Q: The target is a GYD domain-containing protein from the Terrabacteria group, with this sequence: MLGIGTTIAAEVVQLPKYAVIGGYTSEAWAKMLDNPGDRATAVRKVAEAVGAKLEQFYWSFGDDDYLAIFDAPDDITAGAISVAVGSSGTLRNLRTIKLITQEEGKKVLEKAKAAKAAYAPPGSREAVGVR

The starting design is a 94-residue minibinder: SAEEEERQYAAAVRRVLEYLARKDPGAARRFVRRSEELGLSNELMLKILMVGLLFAVAMPDLPDEEIRRDVARKAPDWTDEAIDLAIDVAKALS

Backbone model:
């Protein structure tokens, strides 16, 4: 019982999450056939060095080849990981996306609801559409 | 704000420097000294540290000249001194 509570509390608090999405070049693919685990290990080490944590790494089908989810303390730290990884030349179309939790999303929706109610005063064309 | 961004850059630099110092304290001291001599911003220091770190973890056997050529192509506005620092970081962490 005690260990469960402690573990849950630790994971609920509170680094921002980011997704890094992209693909590999043809050259990078050839190298990964010989050593498929090194990319996740490299990303984990880069993240750890800057105070971030790789949470999940997925391969994907479609135009992108992978999705990595990591915790980082701020946008600058997440950006530093992206700059480092992009500078390798092994990746293409690299994108970093800040994620929000469902709880944070609910707060965004509540604020949007309040702002929408205030936004459209009677008769205001400028508020409506900027037609 | 610009002040908050600057604090975030400084904090990230500190974290990577602590990582470097655990592996090679001399390399970390040389990086700090040289960065001060060159008047590098925390933003540029962070970029140099992270590029060097990536080479160390992803391509540890790459010769210095290959690292120089690759960085110069991808970051044509970096000085030779900035590239030297990235190479030093890469080799210290390899």
């Amino acid at each position: 019982m005690l260990g469960i509570g402690t573990t849950i509390a630790a994971e609920v608090v509170q680094l921002p999450k980011y997704a890094v999405i992209g693909g590999y070049t043809s050259e990078a693919w050839a190298k990964m056939l010989d050593n498929p685990g090194d990319r996740a290990t490299a990303v984990r080490k880069v993240a750890e060095a800057v105070g971030a944590k790789l949470e999940q790494f997925y391969w994907s089908f479609g135009d992108d080849d992978y999705l990595a989810i990591f915790d980082a303390p701020d946008d600058i730290t997440a950006g530093a990981i992206s700059v480092a990884v992009g500078s390798s030349g092994t990746l293409r179309n690299l994108r970093t996306i800040k994620l929000i939790t469902q709880e944070e999303g609910k707060k965004v929706l509540e604020k949007a609801k309040a702002a929408k109610a205030a936004y459209a005063p009677p008769g205001s064309r400028e508020a409506v559409g900027v037609r | 704000s610009a002040e908050e961004e600057e604090r975030q850059y400084a904090a990230a630099v500190r974290r990577v420097l602590e990582y470097l110092a655990r592996k090679d304290p001399g390399a970390a001291r040389r990086f700090v000294r040289r960065s001060e001599e060159l008047g590098l911003s925390n933003e540029l220091m962070l970029k140099i540290l992270m590029v060097g770190l990536l080479f160390a973890v992803a391509m540890p056997d790459l010769p210095d000249e290959e690292i120089r050529r690759d960085v110069a192509r991808k970051a044509p506005d970096w000085t030779d001194e900035a590239i030297d620092l990235a190479i030093d970081v890469a080799k210290a962490l390899s």

How does it sit on the target?

A: Every structure and outcome here is a computer prediction, with nothing measured in a lab. From binder helix 1, Gln8 and Tyr9 meet target Ile76, while Arg15, Val16 and Tyr19 cover target Ala49 and Val50. Helix 3 lays Leu46, Met50, Leu53, Leu54 and Val57 across a largely hydrophobic, helical face of the target. From helix 4, Lys74 hydrogen-bonds to the target backbone.

Q: How would valine in place of Tyr9 and glutamate in place of Tyr19 change the binder's interaction with the target?

A: They are predicted to weaken it greatly. These helix 1 tyrosines rest on target Ile76 and Ala49, respectively, and without them the binder cannot be placed reliably. Losing aromatic cover over nonpolar residues may be the cost, but this round cannot separate the edits.

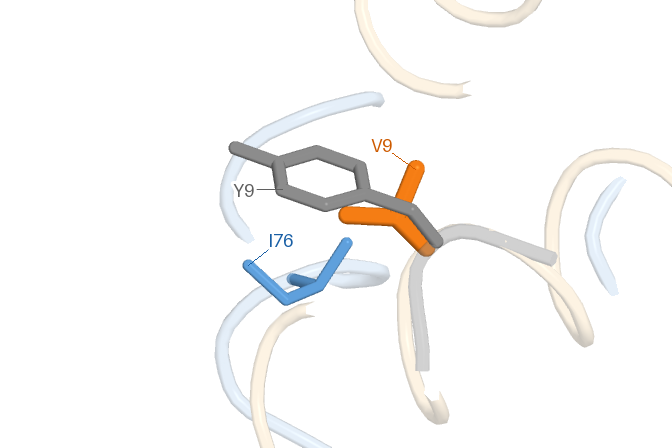
Valine (orange) in place of binder Tyr9 (gray), overlaid on the earlier pose, with target Ile76 (blue). These views use one predicted model apiece and draw its polar contacts as dashes; the description keeps to bonds found in a majority of the models.

Q: Say what alanine in place of both Gln8 and Met50 does to the interaction.

A: It sharply loosens the predicted interaction and leaves the pose uncertain. Gln8 lies against target Asp74 and Ile76, and Met50 nestles among target Val50, Ala80, Ile81 and Ala84. Alanine probably falls short at one or both sites.

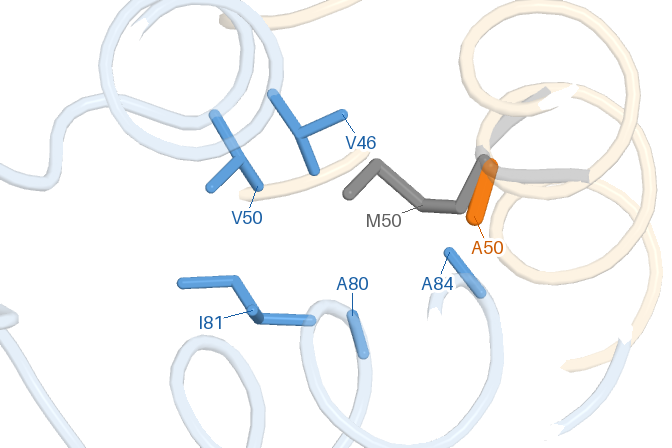
Alanine in place of binder Met50, overlaid on the earlier pose, with target Val50, Ala80 and Ile81.

Q: Does the variant with phenylalanine in place of both Gln8 and Tyr19 hold on more tightly?

A: Seemingly not; its modelled grip loosens greatly, and no dependable pose emerges. The binder loses an amide beside target Asp74 and a hydroxyl from the ring on target Ala49. Either polar group could matter.

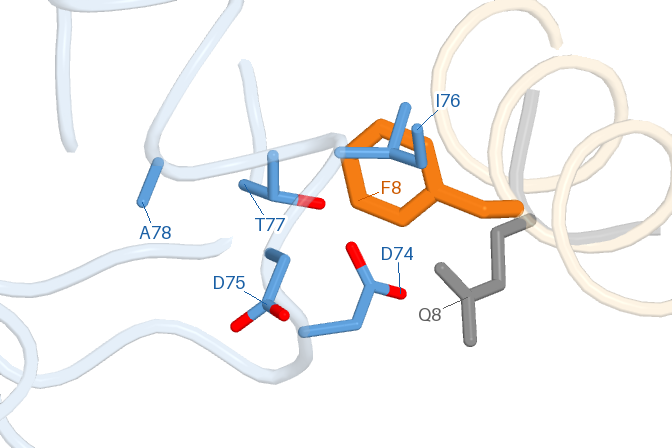
Phenylalanine in place of binder Gln8, overlaid on the earlier pose, with target Asp74 and Ile76.

Q: How would tryptophan in place of Lys47 change the interaction?

A: It would be expected to weaken it. This helix 3 lysine only grazes target Val83. A bulky ring may not fit there, though the variant's placement is too uncertain to tell.

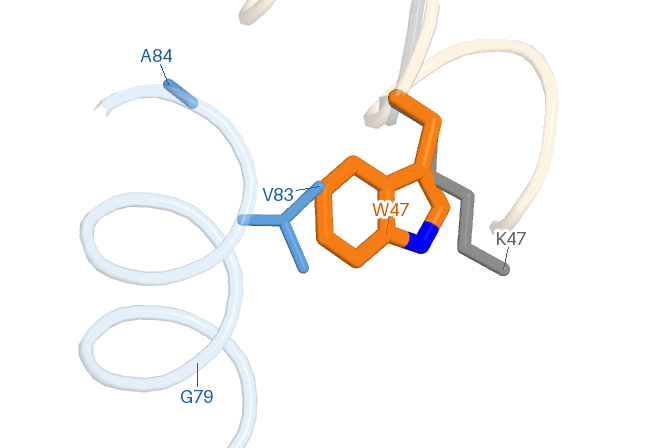
Tryptophan in place of binder Lys47, overlaid on the earlier pose, with target Val83.

Q: Say what phenylalanine in place of Ala58 does.

A: Nothing notable; the predicted interaction holds. Ala58, in helix 3, just brushes target Ala42. The ring reaches target Arg39, Ala42 and Val46, and binder Val57 also picks up that valine. The added contacts bring no clear benefit, so the start remains the working design.

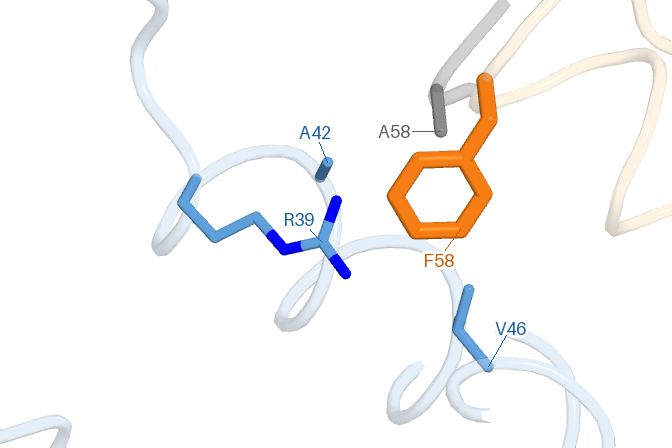
Phenylalanine in place of binder Ala58, with target Arg39, Ala42 and Val46.

Q: Does the binder hold on more tightly with glutamine in place of Tyr9?

A: Seemingly not; its computed grip is far looser, with no trustworthy pose. This round isolates Tyr9, and suggests that a flexible polar side chain cannot replace its ring against target Ile76.

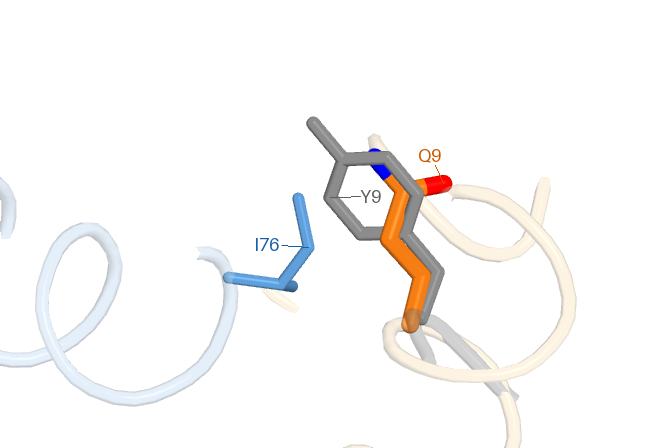
Glutamine in place of binder Tyr9, overlaid on the earlier pose, with target Ile76.

Q: How would phenylalanine in place of Arg15 and glutamine in place of Lys74 change the interaction?

A: They would greatly weaken the predicted interaction, leaving the pose unresolved. Arg15 hydrogen-bonds to target Thr77 and the backbone of target Val50, and Lys74 to the backbone of target Ser87 and Ser88. Phenylalanine cannot make such bonds and glutamine has less reach, so either edit could be responsible.

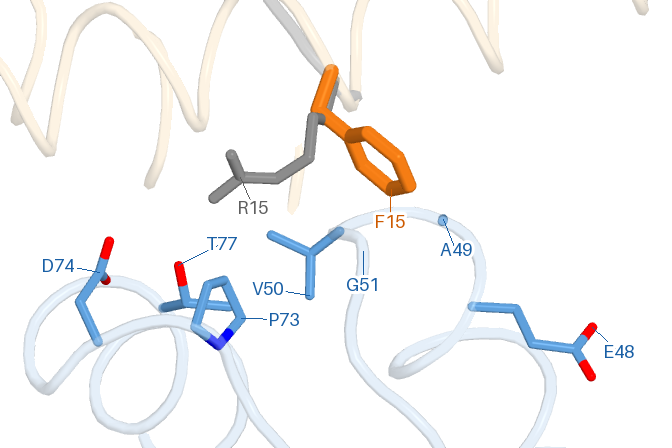
Phenylalanine in place of binder Arg15, overlaid on the earlier pose, with target Val50 and Thr77.

Q: Say what valine in place of Met50 does.

A: It loosens the modelled interaction severely, and the binder finds no convincing position. Short, branched valine probably cannot follow methionine into the space between target Val50 and Ile81.

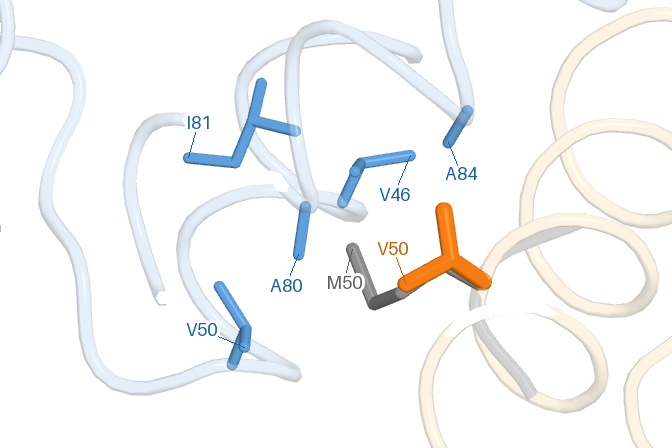
Valine in place of binder Met50, overlaid on the earlier pose, with target Val50, Ile81 and Ala84.

Q: Does the variant with glycine in place of Leu54 hold on more tightly?

A: Seemingly yes; its predicted grip is far tighter. Leu54, in helix 3, presses on target Ala84 and Ser88, whereas glycine hardly meets the surface. Binder Met50, Val51 and Val57 gain contacts with target Val83, Ser87 and Val46, respectively, although Leu53 leaves target Ala49. Removing bulk apparently lets the helix settle more snugly. This becomes the working design.

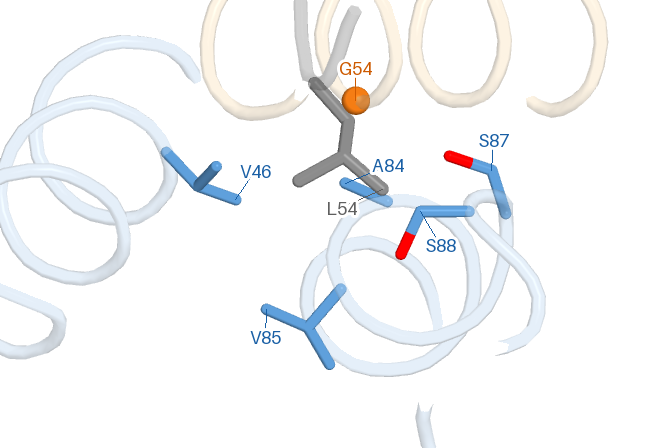
Glycine in place of binder Leu54, with target Ala84, Ser87 and Ser88.

Q: How would phenylalanine in place of Arg15 and tryptophan in place of Tyr19 change the interaction?

A: They are predicted to weaken it greatly, with no reliable placement. Arginine's hydrogen bonds are forfeited, and a larger ring must fit beside target Ala49. Either or both could hurt.

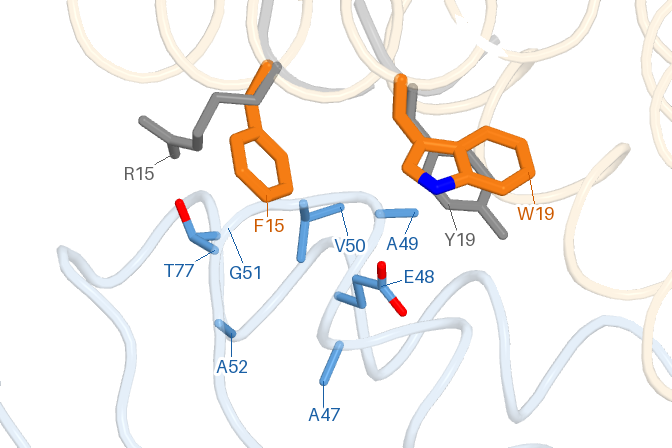
Phenylalanine and tryptophan in place of binder Arg15 and Tyr19, overlaid on the earlier pose, with target Ala49, Val50 and Thr77.

Q: Say what leucine in place of Met50 does.

A: It sharply loosens the computed interaction, and the pose becomes doubtful. In the working design, Met50 contacts target Val50, Ala80, Val83 and Ala84. Leucine and valine are both hydrophobic yet both fare badly, suggesting that methionine's slender, unbranched shape matters.

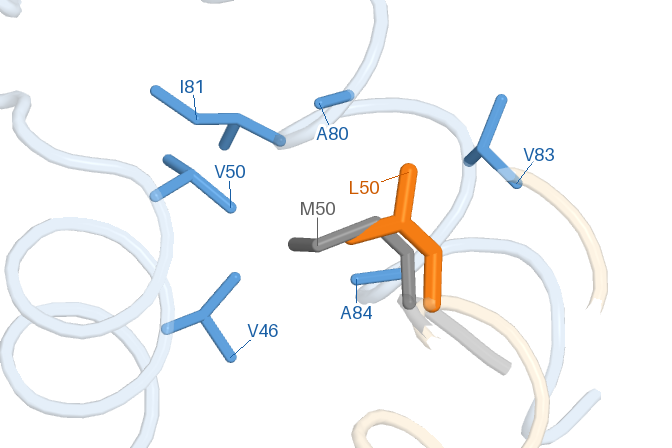
Leucine in place of binder Met50, with target Val50, Ala80, Val83 and Ala84.

Q: Does this working design hold on more tightly with phenylalanine in place of Ala58?

A: Seemingly yes; the modelled grip tightens. Alanine here only skims target Ser88, while the ring lodges among target Arg39, Ala42, Val43, Val46, Val85 and Ser88. The same edit is neutral alongside binder Leu54, so Gly54 probably gives the ring access to this pocket. Phe58 joins the working design.

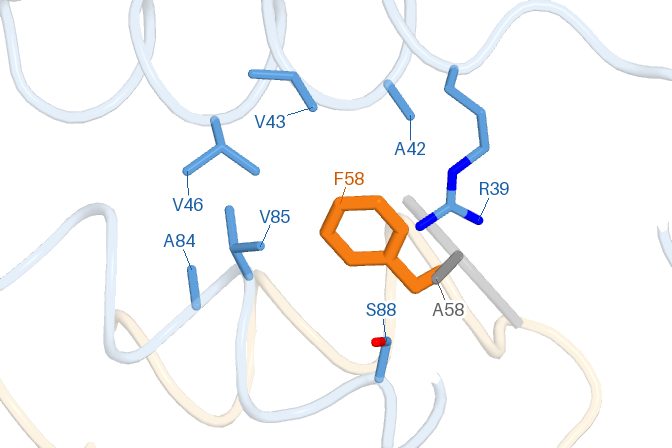
Phenylalanine in place of binder Ala58, with target Arg39, Val43, Val46 and Val85.

Q: How would arginine in place of Tyr19 change the interaction?

A: It would be expected to weaken it greatly. Arginine rests on target Ala49 just as tyrosine does, so the contacts do not explain the loss.

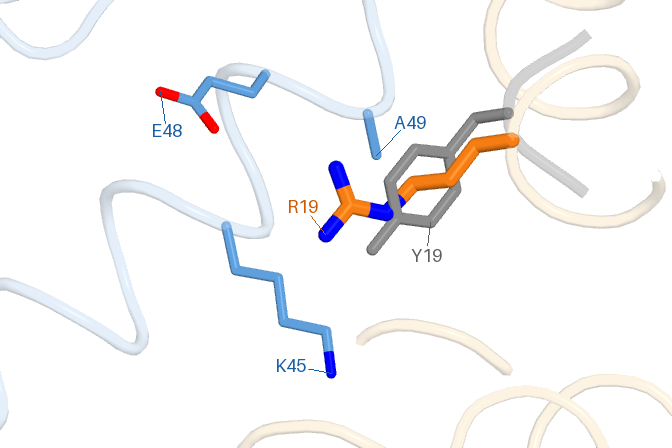
Arginine in place of binder Tyr19, with target Lys45, Glu48 and Ala49.

Q: Say what phenylalanine in place of Arg15 and glutamine in place of Val51 do.

A: They loosen the predicted interaction. On helix 3, Gln51 turns valine's glancing contacts into packing against target Val83 and a hydrogen bond to target Ser87, and Lys74 gains a bond to the backbone of target Gly86. Phe15 lies against target Val50 and Gly51 but lacks arginine's hydrogen bonds, a loss that may outweigh those gains.

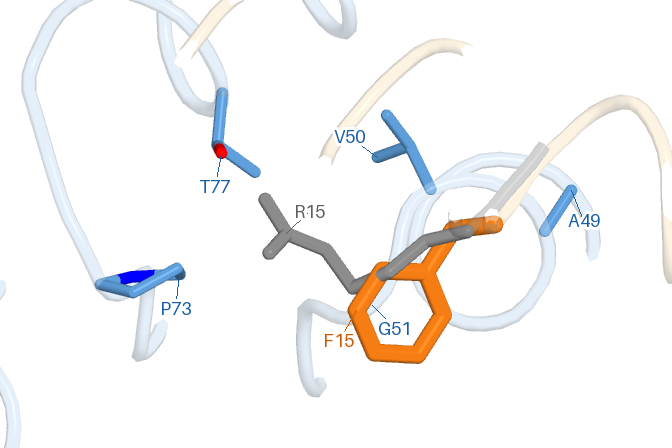
Phenylalanine in place of binder Arg15, with target Val50, Gly51 and Thr77.

Q: Does the variant with tyrosine in place of Gln8 and phenylalanine in place of Tyr19 hold on more tightly?

A: Seemingly not; its computed grip is much looser and its placement unclear. A ring may crowd target Asp74 and Ile76, or the binder may need the Tyr19 hydroxyl. The paired edits leave both possibilities open.

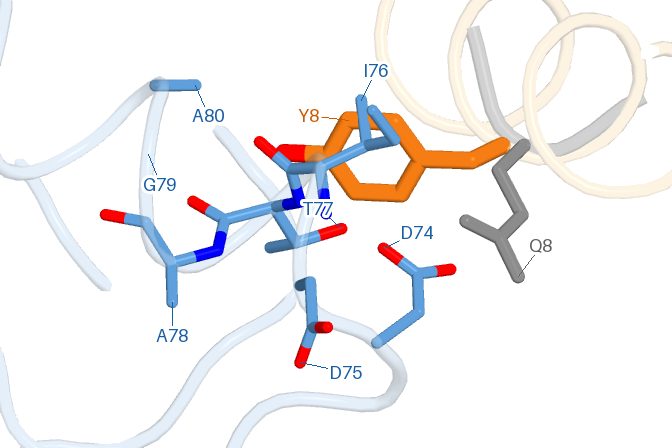
Tyrosine in place of binder Gln8, overlaid on the earlier pose, with target Asp74 and Ile76.

Q: How would phenylalanine in place of Leu46 and tyrosine in place of Phe58 change the interaction?

A: They would severely weaken the modelled interaction, leaving no credible pose. Leu46, in helix 3, sits on target Ala80, where a ring may be too large. Tyrosine would bring a hydroxyl to the valine-lined pocket around binder Phe58, which could also be costly.

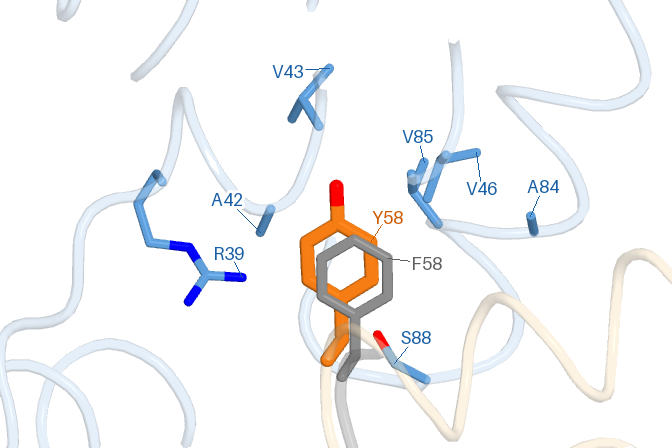
Tyrosine in place of binder Phe58, with target Val43, Val46 and Val85.

Q: Say what isoleucine in place of Glu5 and arginine in place of Asp70 do.

A: They tighten the predicted interaction. Position 5, in helix 1, only grazes target Ile76 either way. In helix 4, Asp70 scarcely reaches target Ser87, whereas arginine forms a salt bridge with target Glu27 and hydrogen-bonds to the backbone of target Ser88. Binder Phe55 gains contact with that serine as Phe58 loses it, and binder Met59 reaches target Lys31 and Thr90. The new contacts cluster away from position 5, but neither edit is tested alone. Both enter the working design.

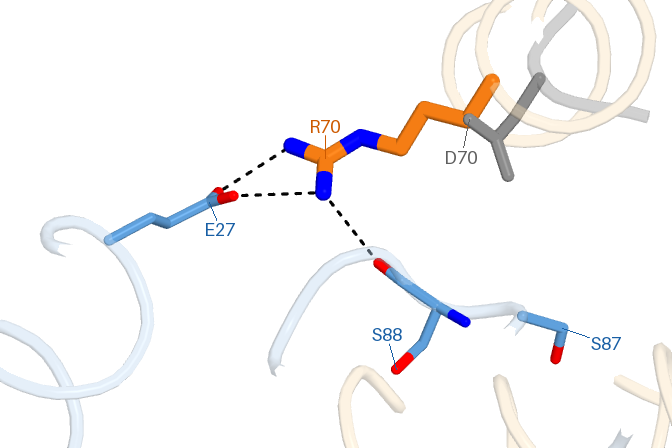
Arginine in place of binder Asp70, with target Glu27, Ser87 and Ser88.

Q: Does the variant with tryptophan in place of Gly54 hold on more tightly?

A: Seemingly not; its predicted grip loosens greatly. Where glycine makes little contact, tryptophan presses on target Ala84, Val85 and Ser88. But binder Met50, Phe58 and Met59 lose target Val83, Val85 and Lys31, respectively, and Arg70 comes near that lysine's like charge. Bulk here probably props the helix away, as leucine seems to.

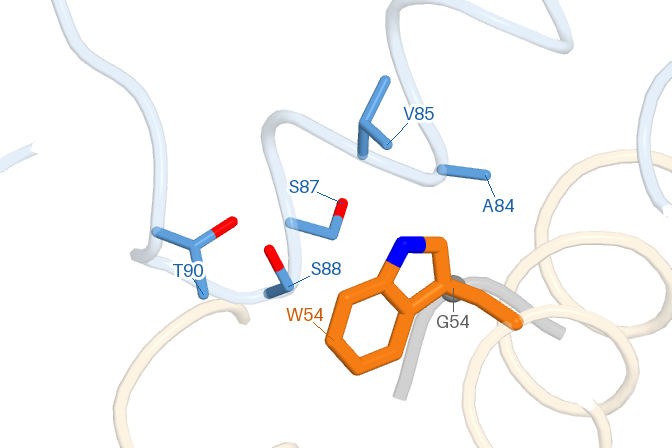
Tryptophan in place of binder Gly54, with target Ala84, Val85 and Ser88.

Q: How would leucine in place of Phe58 and alanine in place of Arg70 change the interaction?

A: They would be expected to weaken it. Leucine touches target Val85 and Ser88 but misses the rest of the pocket, and alanine gives up the salt bridge and backbone bond. Binder Val57 gains target Lys45, while Met59 loses target Lys31. Either edit could account for the decline.

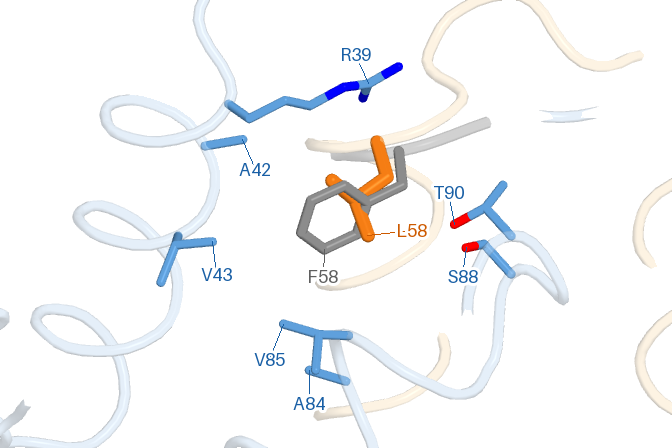
Leucine in place of binder Phe58, with target Arg39, Val43, Val85 and Ser88.

Q: Which design comes out best overall?

A: The working design with glycine in place of Leu54, phenylalanine in place of Ala58, isoleucine in place of Glu5 and arginine in place of Asp70. It is predicted to bind far better than the start, with a confidently modelled interface. Its sequence is: SAEEIERQYAAAVRRVLEYLARKDPGAARRFVRRSEELGLSNELMLKILMVGLGFAVFMPDLPDEEIRRRVARKAPDWTDEAIDLAIDVAKALS

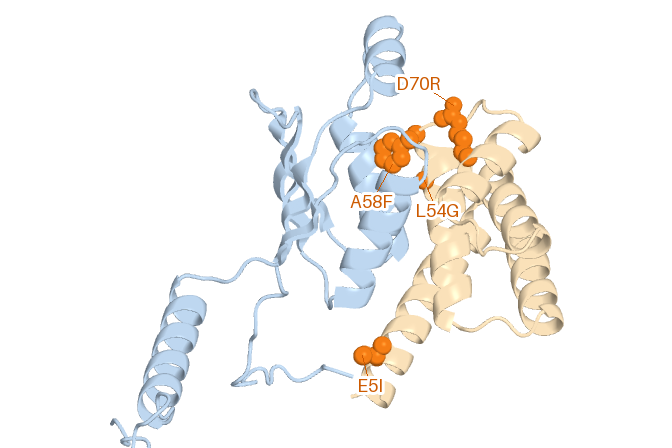
The final complex, with the target pale blue, the binder pale orange and side chains that differ from the start as orange spheres.

Q: What does this target want from a binder?

A: The predictions favor a closely seated helix 3, with unbranched Met50 between target Val50 and Ala84, tiny Gly54 facing target Ala84 and Ser88, and Phe58 in the pocket lined by target Val43, Val46 and Val85. On helix 1, they favor tyrosines at 9 and 19, over target Ile76 and Ala49. Paired edits give less direct support for polar Gln8 and for long, positively charged hydrogen-bond donors at binder positions 15, 70 and 74, with Arg70 facing target Glu27.

They disfavor bulk at binder position 54, short or branched side chains at 50, tryptophan at 47, and replacing either tyrosine. A side chain that adds contacts of its own can still lower predicted binding if it costs its neighbors theirs.